# A nanobody against bacterial ribosomal protein bS20

We start with a nanobody that lays all three of its CDR loops across the helices of bS20, a protein of the bacterial small ribosomal subunit. Every structure and binding effect here is computed, not measured.

Our target: MPRIKSQIARLKTNQRDNVVNKTRKSQLKTAIKKFEAVLATNNKDEILKATKQVESVIDSTARTGTIHRNKASRTKSRIQKQINKIMGAK

Our starting binder: EVQLVESGGGVVQPGRSLRLSCAASGFILGLYRMHWVRQAPGKGLEWIGNIKDDGTTDYNPSLKSLVTISRDDSTNTLYLQMNSLRAEDTAIYYCARENDPFPEDPDFDPDGVSWGKGTLVTVSS

Numbering runs sequentially along each chain, not by an antibody scheme. In CDR1, I28 nestles among the target's F35, L39, I79 and Q82, L31 rests against its T75 and R78, and Y32 hydrogen-bonds to its E36. In CDR2, D53 forms salt bridges with target K71 and R74. In CDR3, F102 lies across target L28, K29, I32, I67 and K71.

Each variant is built on the best design so far, which I call the template.

## CDR1 and CDR3

When L31→W + Y32→N + F102→D is introduced, the predicted complex is far weaker. No reliable pose emerges, so we reason from the old one. Tryptophan may crowd target T75, asparagine may fall short of E36, and aspartate brings charge to a largely hydrophobic patch. We cannot separate these effects.

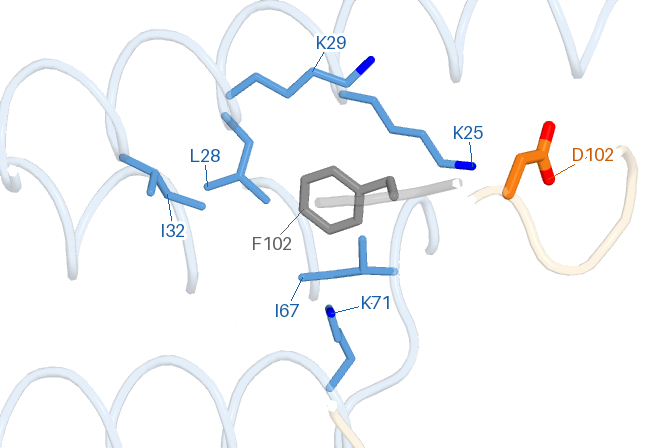
F102→D overlaid on the earlier pose, with the old side chain gray, the new one orange, and target residues including L28, I32 and I67 blue. Dashes in these pictures mark polar contacts in a single prediction; the text goes by what most predictions agree on, which may be fewer bonds.

For F27→R + I28→K + G30→Q, all in CDR1, the prediction is severely impaired binding. Where the binder sits becomes uncertain. F27 only grazes target E36 and G30 bonds to target R78 through its backbone, so my main suspect is lysine's charge in the greasy site of I28.

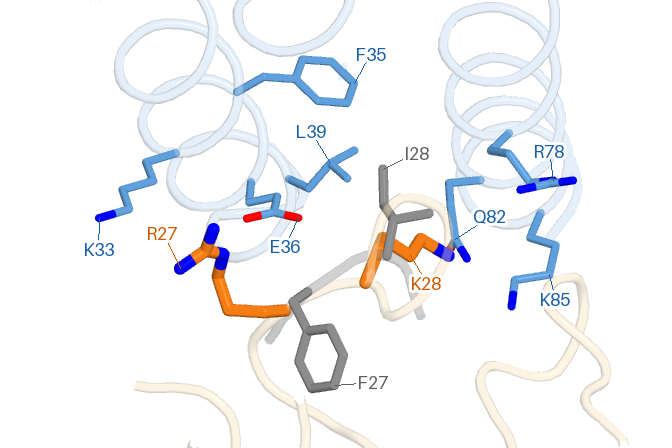
I28→K and F27→R overlaid on the earlier pose, near target F35, E36 and L39.

Adding D107→E to CDR3 should leave binding about the same. The aspartate has no steady partner, and the longer glutamate merely brushes target P2, R3 and Q7. We keep the template.

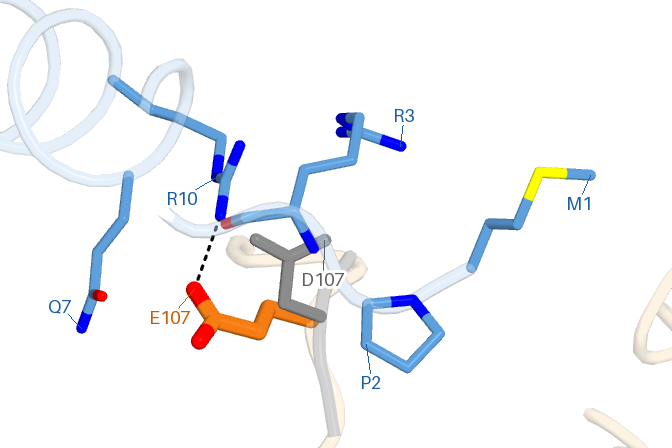
D107→E near target P2, R3 and Q7, with the old binder overlaid on the new pose.

Relative to the template, L31→I in CDR1 makes a better predicted binder. Isoleucine keeps target T75 and R78, reaches I32 and adds a backbone hydrogen bond to K71, while binder D53 settles against target R74. Branching closer to the backbone apparently suits this spot. This becomes our template.

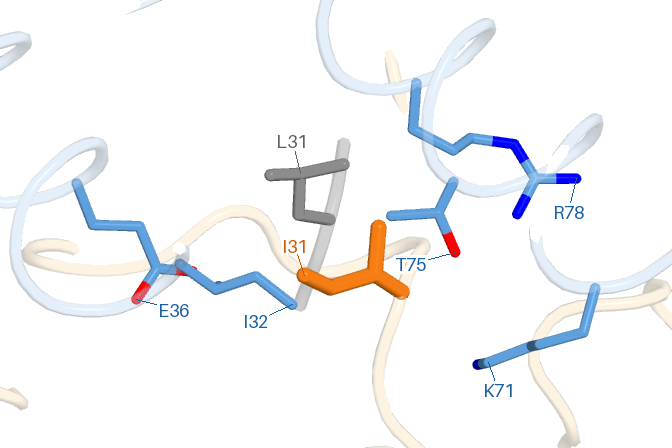
L31→I among target I32, K71, T75 and R78.

## The charged rim and the target's N-terminus

In the G30→E + D58→Y + D107→Y variant, modelled recognition is poorer than the template's. In CDR1, E30 gains salt bridges to target R78 and K81, but framework D73 loses its own to R78, perhaps through competition. Binder I31 also slips off target I32, and neither tyrosine, in CDR2 or CDR3, finds a firm hold. New salt bridges need not be a net gain.

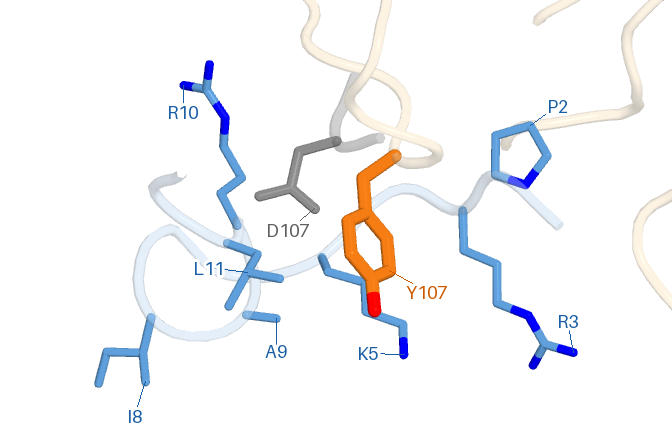
D107→Y near target R3, I8, A9 and R10.

With D105→H + P110→Y in CDR3, the computed complex is about as tight as before. Position 105 has no lasting contact either way, while the light touch of P110 on target I4 disappears, as does the packing of binder F108 there. Those contacts seem dispensable, and the template stays.

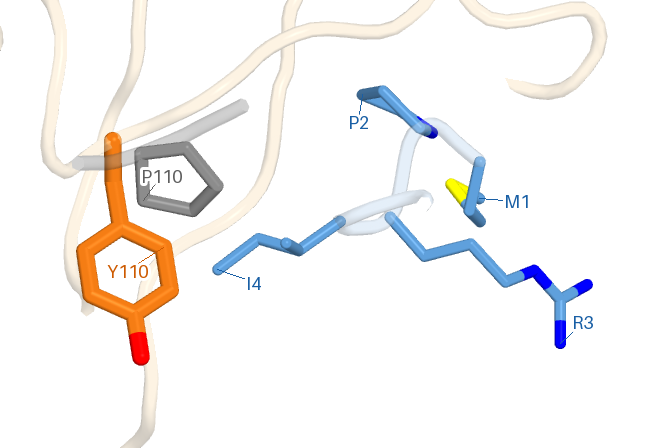
P110→Y near target P2, R3 and I4.

The forecast for I31→T + E104→R + D107→M is greatly impaired binding. There is no trustworthy pose to inspect. Threonine makes a hydrophobic CDR1 contact smaller and more polar, and arginine in CDR3 puts a like charge where E104 pairs with target K25. Either seems likelier to hurt than replacing the loosely engaged D107.

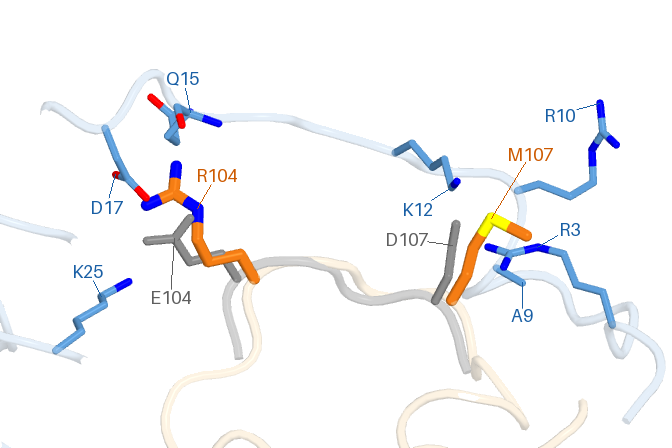
D107→M and E104→R overlaid on the earlier pose, near target R3, R10 and K25.

Putting D107→E on this template should make little difference. Fleeting contacts with target R3, I8, A9 and R10 vanish at no apparent cost, and we leave the swap behind.

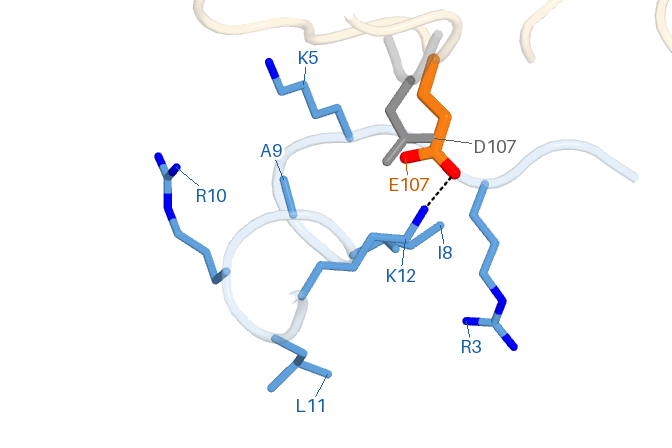
D107→E near target R3, I8, A9 and R10.

## The pocket around target F35

Compared with the template, I28→F in CDR1 gives a far poorer predicted binder. The ring keeps target F35, L39, I79 and Q82 and even reaches I86. But the backbone hydrogen bond to E36 goes, the pose shifts, and binder I31 loses target I32. I infer that the ring fits only by displacing the binder.

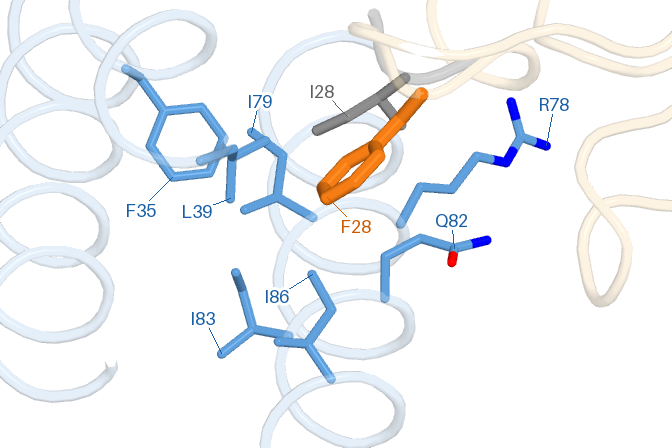
I28→F among target F35, L39, I79, Q82 and I86.

In the I28→W + D53→W variant, recognition is expected to be far poorer. No dependable placement is found. Tryptophan is bulkier still at position 28, and in CDR2 it removes the charge that pairs with target K71 and R74. Either could be responsible.

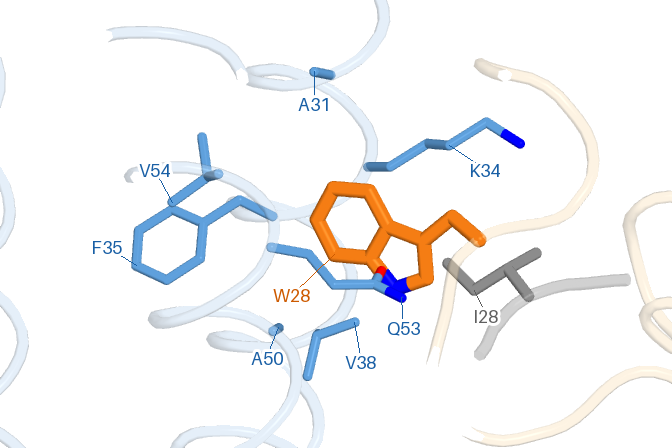
I28→W near target K34, F35 and V38.

## CDR3 and the helix around target K29

When F102→L + P103→N enters CDR3, the predicted complex is tighter. The template's ring touches target L28, I32, I67 and K71, whereas leucine sits against K25, L28 and K29. Lysine has a long hydrocarbon stem, which may suit an aliphatic neighbour. Binder I31 gives up its backbone bond to target K71. Position 103 has no stable contact before or after, but losing proline could relax the loop, so neither swap gets sole credit. We carry both forward.

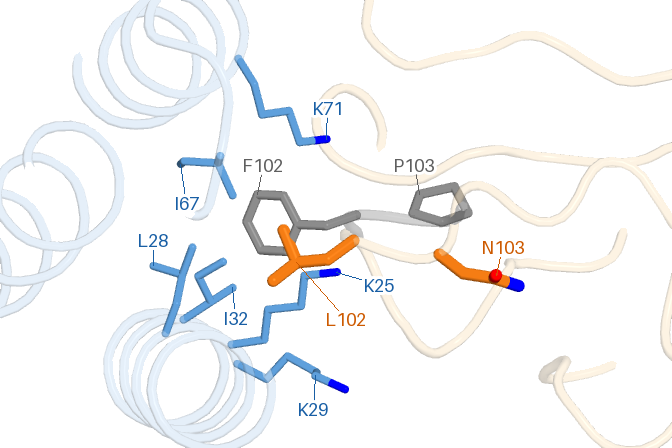
F102→L and P103→N near target K25, L28, K29 and I32.

For I31→F + P101→L + L102→F, the calculation gives sharply impaired binding. Each new side chain adds a target contact: F31 with I79, L101 with I32, F102 with I67. Yet binder I28 loses I79, and the backbone bond from position 101 to target K71 goes. Possibly F31 intrudes on space that I28 needs.

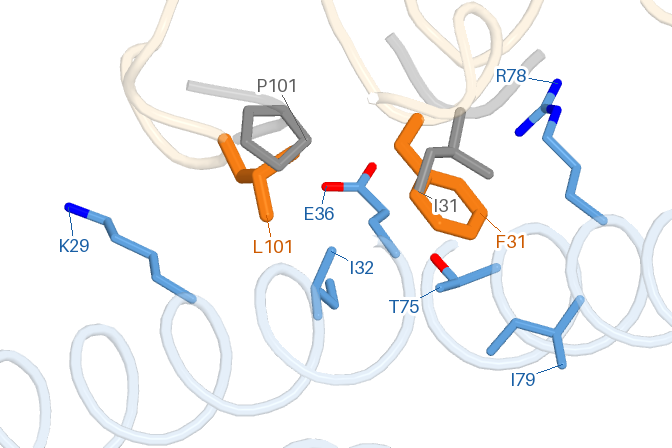
I31→F and P101→L near target K29, I32, T75 and I79.

Making the swaps I31→L + L102→F should weaken binding. L31 loses target I32, although F102 spreads onto I32, I67 and K71, and CDR3 gains hydrogen bonds to the target's N-terminal backbone. Again, extra contacts do not ensure a better prediction. N103 is still present, so it cannot sustain the template's advantage alone.

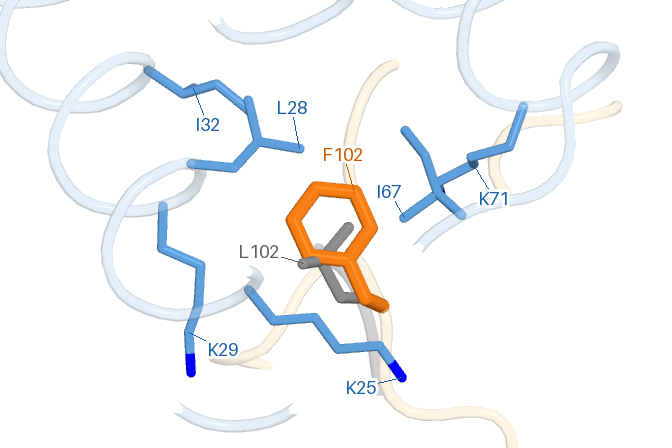
L102→F among target K25, L28, K29, I32, I67 and K71.

Against the current template, D107→E yields a roughly equivalent predicted binder. Contact with target K5 gives way to a glancing touch on R3, suggesting again that this part of CDR3 contributes little. The template stands.

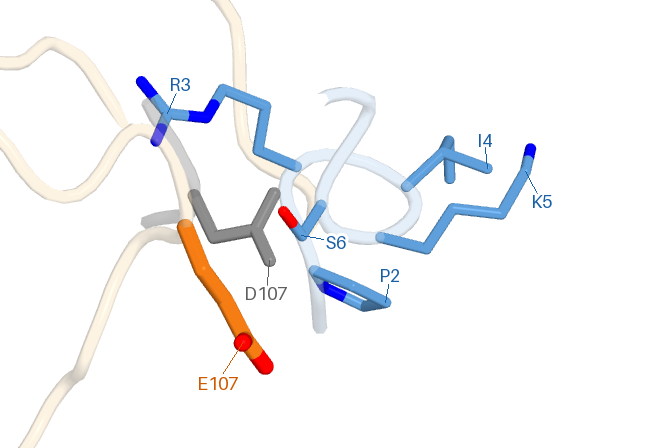
D107→E near target R3 and K5.

In the I28→Y + D54→Y + P101→Q variant, computed recognition falls far below the template's. With a swap in every loop and no convincing pose, the cause stays open. A ring at 28 fits our crowding explanation, but disturbing D54 against target R74, or P101 against target K29, may also matter.

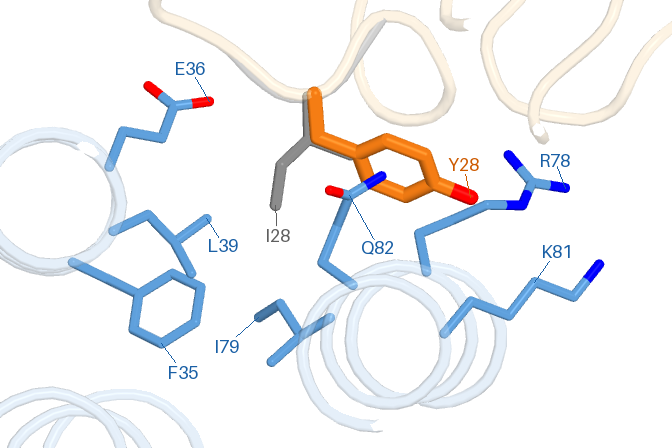
I28→Y overlaid on the earlier pose, near target F35, L39, I79 and Q82.

When E98→D + P101→Y + D107→E is introduced into CDR3, the modelled complex is tighter. Tyrosine keeps proline's contact with target K29 and extends to I32, though the backbone bond to K71 goes. The pose shifts, binder L102 gains a backbone hydrogen bond to target K25, and binder D100 lifts off target K29. Neither D98 nor E107 holds the target steadily. The broad ring is a plausible contributor, but position 98 could also reshape the loop. We keep all three.

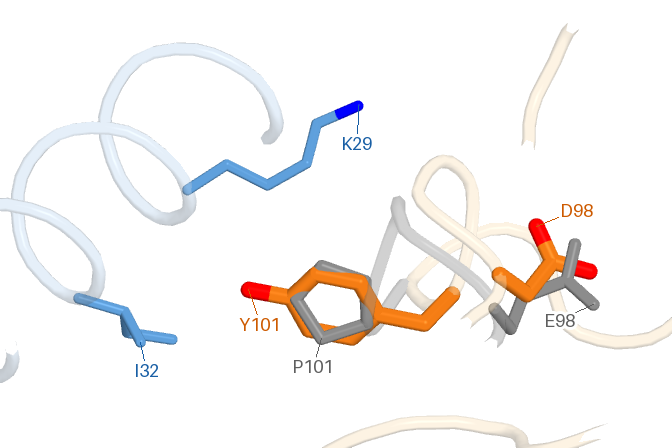
P101→Y and E98→D with target K29 and I32.

## The whole interface

That gives us the best design overall, carrying L31→I + E98→D + P101→Y + F102→L + P103→N + D107→E. Its interface is modelled with confidence, and it is predicted to bind far better than the start.

Its sequence: EVQLVESGGGVVQPGRSLRLSCAASGFILGIYRMHWVRQAPGKGLEWIGNIKDDGTTDYNPSLKSLVTISRDDSTNTLYLQMNSLRAEDTAIYYCARDNDYLNEDPEFDPDGVSWGKGTLVTVSS

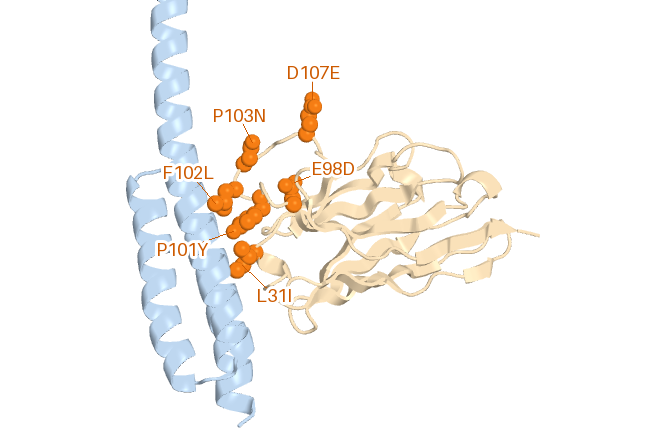
The final complex, with the target pale blue, the binder pale orange and side chains that differ from the start as orange spheres.

So what does bS20 want from a binder? In CDR1, the predictions favor compact, branched hydrophobic side chains: isoleucine at 28 for the target's F35, L39 and I79 pocket, and isoleucine at 31 against its I32, T75 and R78. In CDR3, they favor tyrosine at 101 and leucine at 102 along the target helix from K25 to I32, though each arrives with companion swaps.

Around that core, the favored designs retain Y32 for target E36, and acidic D53 and D73 for target K71, R74 and R78, although none is tested alone. Positions 105 and 110 appear tolerant, and 107 accepts either acid.

The predictions argue against aromatic bulk at 28 and, less directly, at 31, and against charged or polar side chains in the hydrophobic sites at 28, 31 and 102. Above all, they favor keeping the two CDR1 isoleucines seated over collecting extra contacts.